Scientist: How does a small helical binder cover exposed leucines and tyrosines while accommodating the charged side chains beside them? That is the problem at this site on ribosomal RNA large subunit methyltransferase H.

The target sequence is MNIQIVTVGKLKEKYLVQGIAEYLKRLSAYAKVTIVEVPDEKAPEVLSDAEMKQVKDKEGARILAKIPDDAYVIALAIDGKMKSSEEFAADLDKLATYGKSKVTFVIGGSLGLSEAVLKRSNERISFGRLTLPHQLMRLVLVEQVYRAFRIVRGEPYHK

The starting minibinder, our first reference, is SKEEQEELADYLLELIKRMIEDTDGDKFEEYYFKMLKSLVKKYGLDEKEVFKRFYEIIEEHRRRRRR

A model of the two together, with the target as the first chain:
């Protein structure tokens, strides 16, 4: 199973870089996991609705360019379906069982995902109603994917 | 809501605990502190409770290392 994570922007904090690297190392026992960073779009602190759409659309086009045509795409969105870790694990296992060899997770920048990326996505999920910074969401996703494989294998890690 | 705030705090503290254990990362204490302080302010989390639990995690990890 090949898992791709397409994200916007560079990580700023060493603990995020190190934490993600550790979970990617552990994940190598279960799957091929790669992270693809696309450039963020610089924006002023205060944006009109039109300016926000322009930033999201530009970042979205960069995201779409990295997604294989045959990938099953899962977008992280605040309005996505909230899943327990057990539900998420079961859904990933089902994708692997049905021969979906390419799964792409997408994390947007600070303004979220464009409509084009959401339309391309096969599924939208959320890990909580409160919006975490997008760079922290990268760590959260990697940890949740690792937790999912531990759950599927019946291995101790959760709770 | 208060319930959502408590759920977020619980998750963040568990994530930090696992990161410290997984990476031997108590050397990153200052960075975890800054992250927690920022999120406590942003989401109105219970600052006293969050940091009480944070320092319990740090002390427990250091105690295990001394053994």
């Amino acid at each position: 199973m090949n898992i791709q994570i397409v994200t916007v922007g560079k990580l700023k904090e060493k603990y995020l870089v190190q934490g993600i690297a550790e979970y990617l190392k552990r994940l190598s026992a279960y799957a091929k996991v790669t992270i693809v960073e696309v450039p963020d779009e610089k924006a002023p602190e205060v944006l009109s609705d039109a300016e926000m759409k322009q930033v999201k659309d530009k970042e979205g086009a960069r995201i779409l360019a990295k997604i294989p045509d045959d990938a099953y795409v899962i977008a992280l969105a605040i309005d996505g379906k909230m899943k327990s870790s057990e539900e998420f694990a079961a859904d990933l296992d089902k994708l692997a069982t049905y021969g979906k060899s390419k799964v792409t997770f997408v994390i947007g920048g600070s303004l979220g995902l464009s409509e084009a990326v959401l339309k391309r996505s096969n599924e939208r999920i959320s890990f909580g109603r409160l919006t975490l910074p997008h760079q922290l969401m990268r760590l959260v996703l990697v940890e949740q994917v690792y937790r999912a494989f531990r759950i599927v294998r019946g291995e101790p890690y959760h709770k | 809501s208060k319930e959502e705030q408590e759920e977020l705090a619980d998750y963040l503290l568990e994530l930090i605990k696992r990161m410290i254990e997984d990476t031997d990362g108590d050397k990153f204490e200052e960075y975890y502190f800054k992250m927690l302080k920022s999120l406590v302010k942003k989401y109105g989390l219970d600052e006293k409770e969050v940091f009480k639990r944070f320092y319990e995690i740090i002390e427990e990890h250091r105690r295990r290392r001394r053994r």

Colleague: All the structures and binding effects are computed, not measured, and may be mistaken.

Scientist: In the binder's second helix, F28 rests on target Y15 and Q18, while Y43 meets target L130 and hydrogen-bonds to the T131 backbone. Would skipping F28→H + Y43→E mean missing a better binder?

Colleague: No, predicted binding declines, with no reliable placement. Trading two aromatics for more polar groups probably weakens hydrophobic contact.

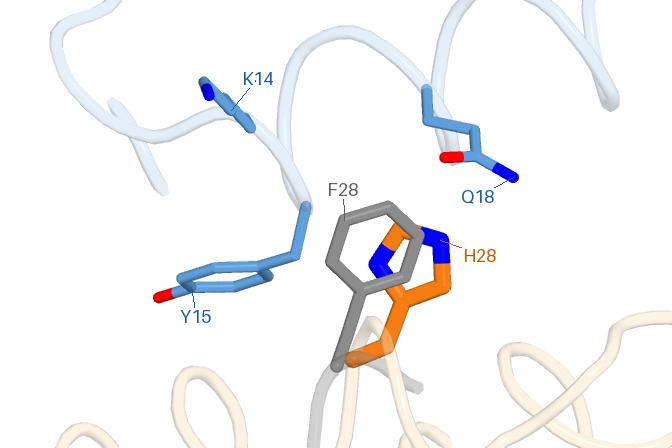
F28→H is overlaid on the earlier pose near target K14, Y15 and Q18, with the old side chain gray, the new orange and target residues blue. Dashes in these pictures mark polar contacts in a single prediction; the text goes by what most predictions agree on, which may be fewer bonds.

Scientist: In the first helix, L15 touches target L139 and E143, and R18 hydrogen-bonds to the target's Y157 backbone. Could L15→R + R18→K boost affinity?

Colleague: No, it is predicted to reduce it, and the docking becomes uncertain. Burying a charge against target L139 may be costly.

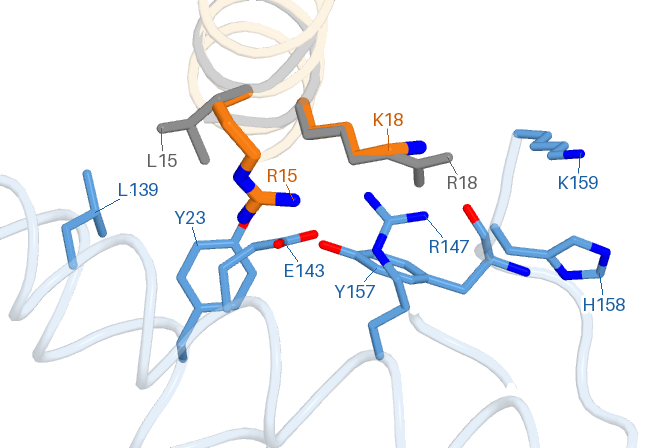
L15→R + R18→K is overlaid on the earlier pose near target L139, E143 and Y157.

Scientist: Binder Y11 touches target V140 and hydrogen-bonds to E143, while loop residue T23 meets target Q18 and E22. How does Y11→F + T23→I change binding?

Colleague: It boosts predicted binding and becomes the reference. F11 contacts target L132 and V140, and I23 lies against target E22, Y23 and R26. Binder R18 gains a salt bridge to target E143. Losing the tyrosine hydroxyl may free that carboxylate, though either substitution could be responsible.

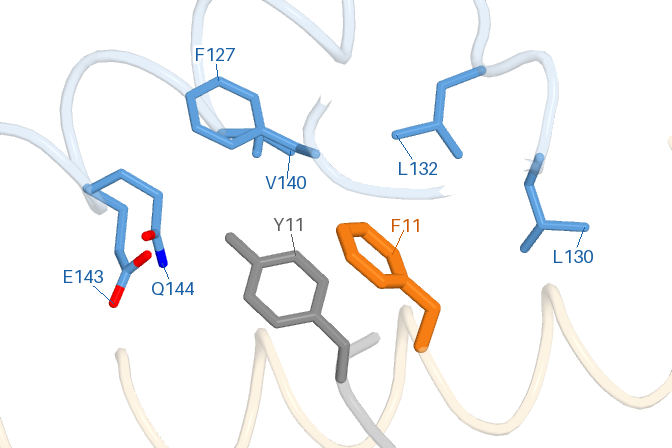
Y11→F is shown with target L132, V140 and E143.

Scientist: Besides those F11 and R18 contacts, binder F28 now touches target E22. Is binding impaired by F11→I + R18→H + F28→L?

Colleague: Yes, severely, in a prediction that finds no dependable pose. Histidine is short and mostly neutral, so the salt bridge probably goes, along with two phenyl rings.

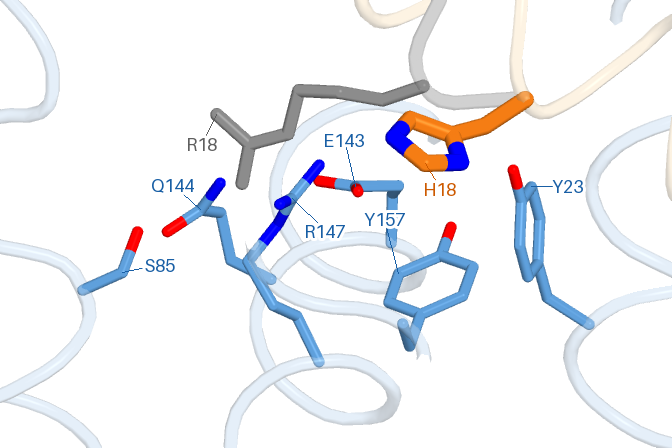
R18→H is shown with target E143, R147 and Y157.

Scientist: Binder R18 pairs with target E143, D22 pairs with target R147 and hydrogen-bonds to Y23, and L39 grazes target Y15 and L136. Any penalty from R18→A + D22→A + L39→G?

Colleague: A large predicted one, with no credible complex. Both salt-bridging groups disappear, and glycine may loosen the second helix.

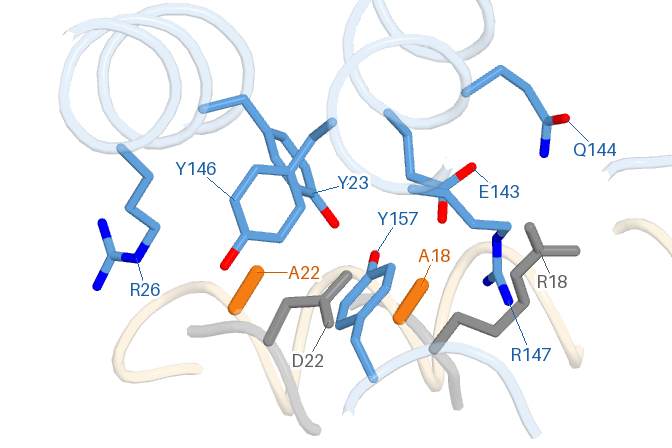
R18→A + D22→A is shown with target Y23, E143 and R147.

Scientist: Binder E7 brushes target L130, while I23 and F28 both touch target E22. Would I lose a better binder by dropping E7→I + I23→R + F28→K?

Colleague: No, predicted binding falls sharply, and the placement is unresolved. Positive charges might seem suited to target E22, but nonpolar contact may matter more, and target R26 could repel them.

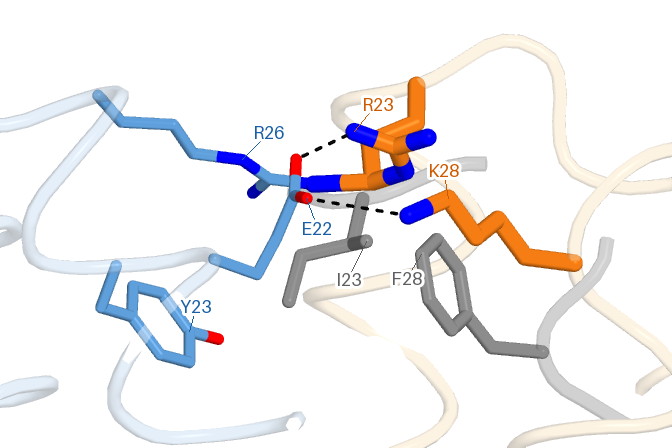
I23→R + F28→K is shown with target E22, Y23 and R26.

Scientist: Binder L8 contacts target L130, which E4 only skims. K34 has no stable contact, and L39 grazes target Y15 and L136. Could E4→M + L8→F + K34→N + L39→Y raise affinity?

Colleague: Yes, the prediction improves, making this the reference. F8 reaches target L132, P133 and L136, and Y39 settles against target Y15 and L136. M4 makes no lasting contact, and N34 just brushes target Y15. The larger rings plausibly fill the hydrophobic surface better, though neither is tested alone.

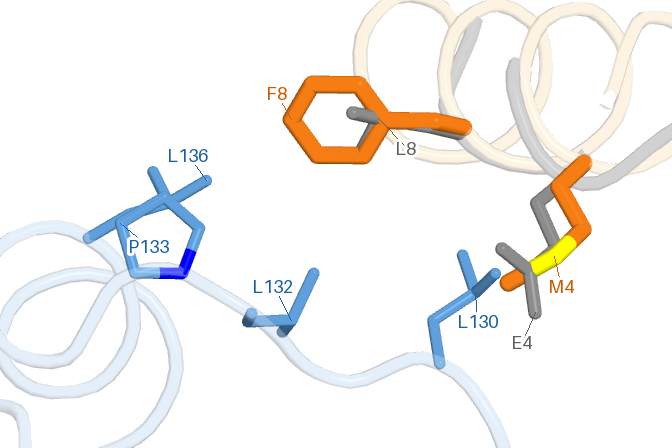
L8→F + E4→M is shown with target L130, L132, P133 and L136.

Scientist: Binder Y31 hydrogen-bonds to target Q18, Y39 covers target Y15 and L136, and I16 and F28 have no persistent contact here. What does I16→V + F28→I + Y31→L + Y39→L do?

Colleague: It greatly erodes predicted binding. L31 still touches target Q18 but cannot hydrogen-bond, L39 loses target L136, and binder D22 loses target Y23 and Y146. Smaller side chains probably fit less snugly.

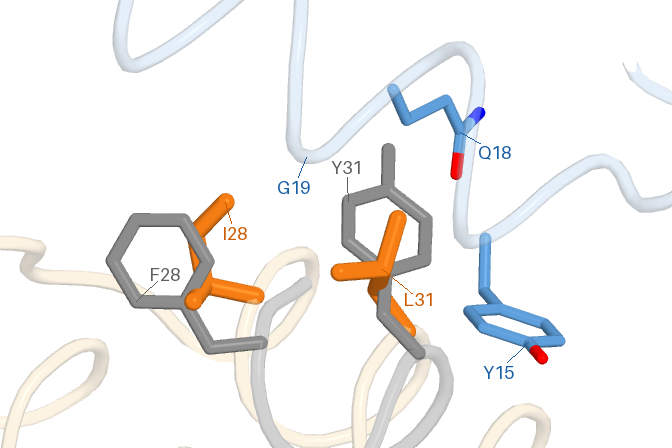
Y31→L + F28→I is shown with target Y15, Q18 and G19.

Scientist: Binder E7 now forms a salt bridge with target R129, K17 has no regular partner, and Y31 meets target Q18. Does E7→L + K17→Q + Y31→W impair binding?

Colleague: Yes, the predicted loss is large, without a trustworthy pose. Leucine cannot keep the salt bridge, and tryptophan may fit poorly where tyrosine sits.

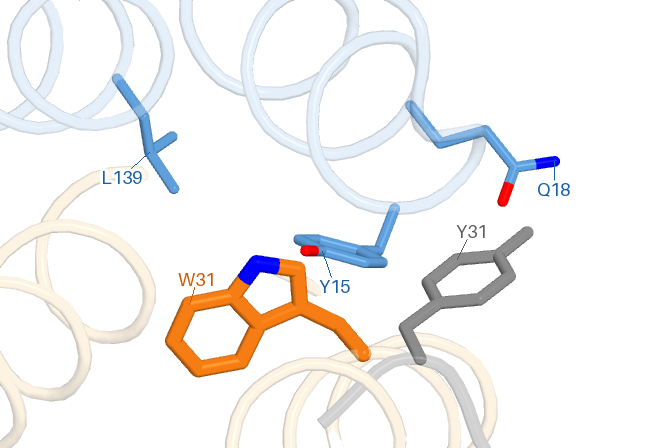
Y31→W is overlaid on the earlier pose near target Y15, Q18 and L139.

Scientist: Binder L12 lightly touches target L136, K17 has no partner, and Y43 rests on target P133. Is there a cost to L12→M + K17→N + Y43→S?

Colleague: A heavy predicted cost, with no clear binding mode. Serine probably leaves target P133 uncovered, and asparagine may weaken the first helix.

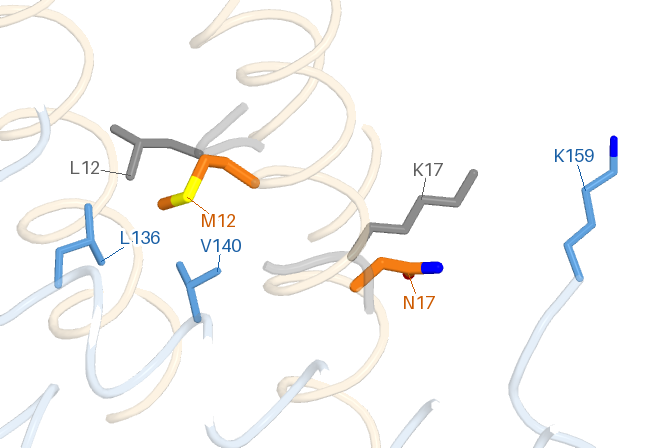
L12→M + K17→N is shown with target L136, V140 and K159.

Scientist: Binder S38 touches and hydrogen-bonds to target Y15, while K17 stays out of contact. If I drop K17→M + S38→N, do I miss a better binder?

Colleague: No, modelled binding is much worse, and no pose is convincing. Asparagine may not reproduce serine's close hydrogen bond, though the lysine could matter too.

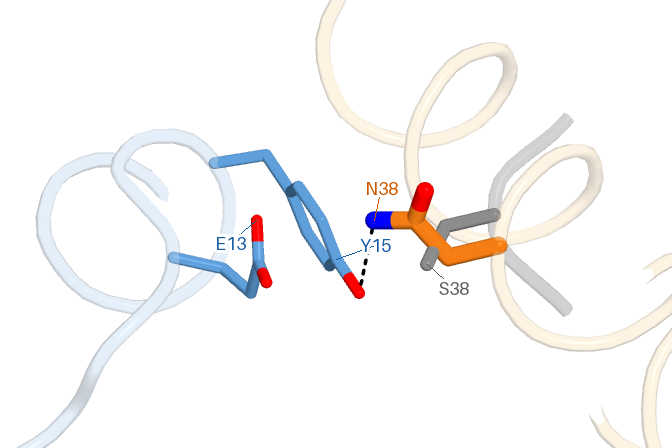
S38→N is shown with target E13 and Y15.

Scientist: Binder loop residue D24 grazes target R26, and Y55 in the third helix has no stable contact. Could D24→P + Y55→A strengthen binding?

Colleague: Yes, it is predicted to, and this becomes the reference. Neither new residue holds onto the target, and binder I23 loses target R26, so contacts don't explain the gain. Proline might stiffen the loop.

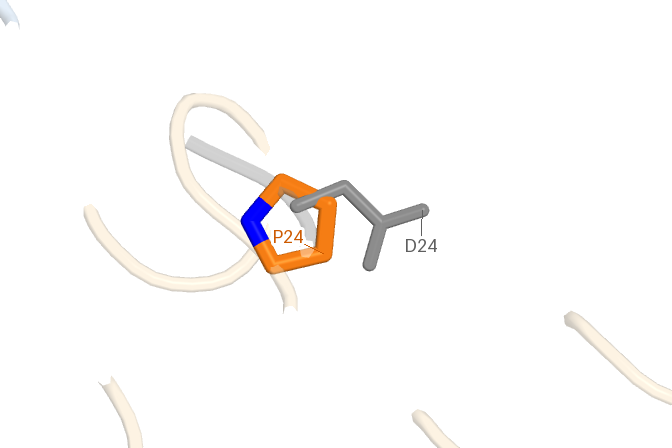
D24→P is shown with no target residue close enough to draw.

Scientist: Binder E6, I20 and F33 all lack lasting target contacts. How does E6→K + I20→L + F33→Y affect binding?

Colleague: It improves predicted binding, so it is carried forward. The replacements make no lasting contacts either, suggesting an indirect effect, perhaps on the binder's fold.

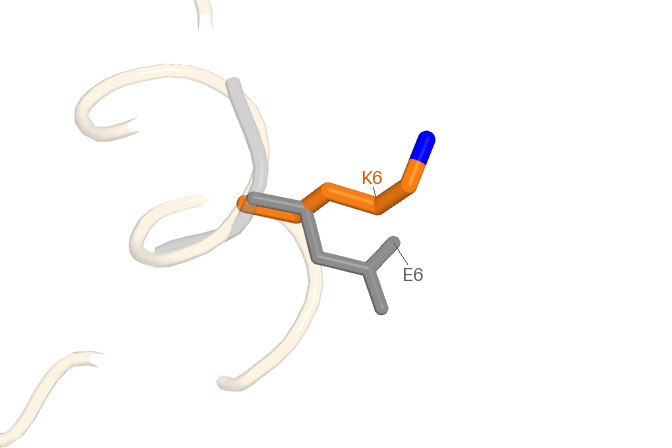
E6→K is shown with no target residue within drawing range.

Scientist: Binder S38 still hydrogen-bonds to target Y15, and K17 remains unpartnered. Is binding impaired by K17→V + S38→G?

Colleague: Yes, greatly, by prediction, and the docking is unreliable. Glycine removes the hydroxyl, and both replacements suit helices poorly. Both mutants at position 38 also alter K17, so the causes remain entangled.

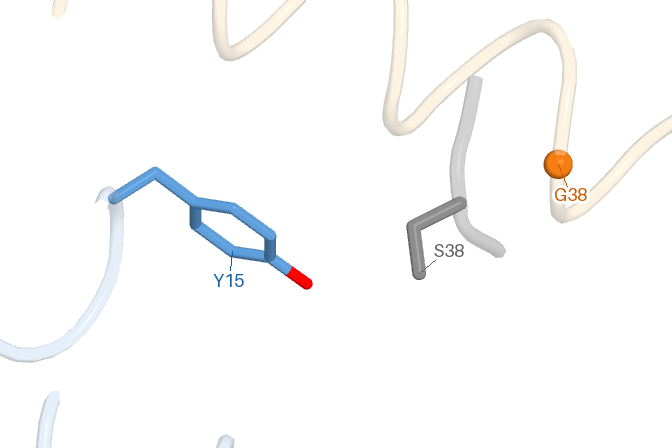
S38→G is shown with target Y15.

Scientist: Binder Y31 now lies against target K14, Y15 and Q18, while terminal R67 has no firm contact. Any penalty from Y31→I + R67→Q?

Colleague: Yes, a large predicted penalty. The binder shifts, and I31 touches target Q18 and G19. Despite some new contacts elsewhere, F8 loses target L132 and L136, and F11 loses target V140. Q67 stays out of contact, so I suspect the tyrosine helps position the whole binder.

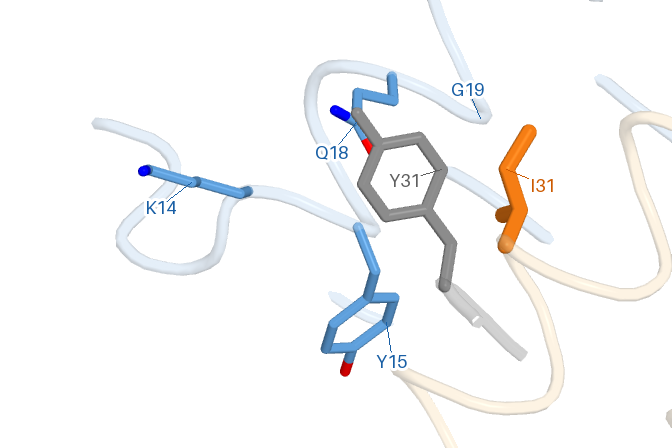
Y31→I is shown with target K14, Y15, Q18 and G19.

Scientist: Binder M4 skims target L130, and L15 contacts target V140 and E143. Would dropping M4→L + L15→E sacrifice a better binder?

Colleague: No, predicted binding declines steeply. L4 still skims target L130, but E15 puts a negative charge beside target E143. Binder R18 loses its salt bridge, and D22 its hydrogen bond to target Y23. Repulsion is the likely cause, although the earlier arginine mutant suggests this position favors a nonpolar side chain over either charge.

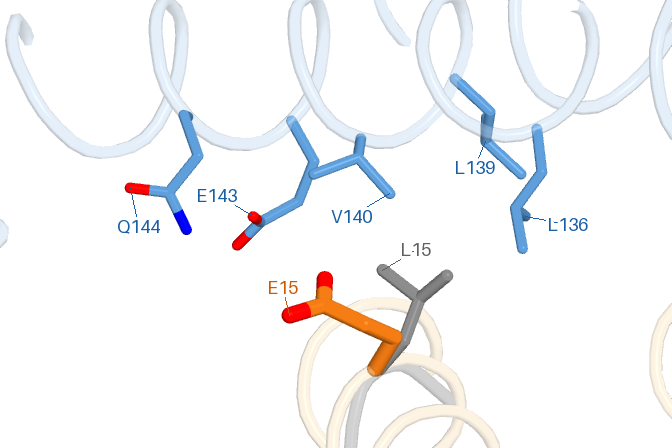
L15→E is shown with target L136, L139, V140 and E143.

Scientist: Which design comes out best overall?

Colleague: The reference that adds E6→K + I20→L + F33→Y to the earlier gains. It is predicted to bind far better than the start, with a confidently modelled interface.

Its sequence is SKEMQKEFADFLLELIKRMLEDIPGDKFEEYYYNMLKSYVKKYGLDEKEVFKRFAEIIEEHRRRRRR

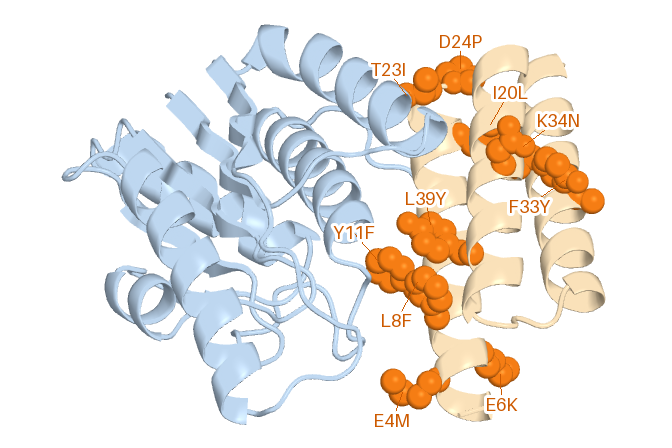
The final complex shows the target in pale blue, the binder in pale orange and side chains that differ from the start as orange spheres.

Scientist: What does this target want from a binder?

Colleague: The predictions favor binder F8, F11 and L15 over the hydrophobic patch of target L132, P133, L136 and V140. Beside it, they favor complementary charges, with binder R18 meeting target E143 and D22 meeting target R147. Binder I23 and F28 supply nonpolar contact near target E22. Binder Y31, Y39 and the small hydroxyl-bearing S38 surround target Y15, while Y43 covers target P133.

They disfavor charge at binder position 15, shrinking the interface aromatics, removing the salt bridges, and replacing Y31 or S38. Every mutant combines substitutions, so these preferences for single positions remain inferences.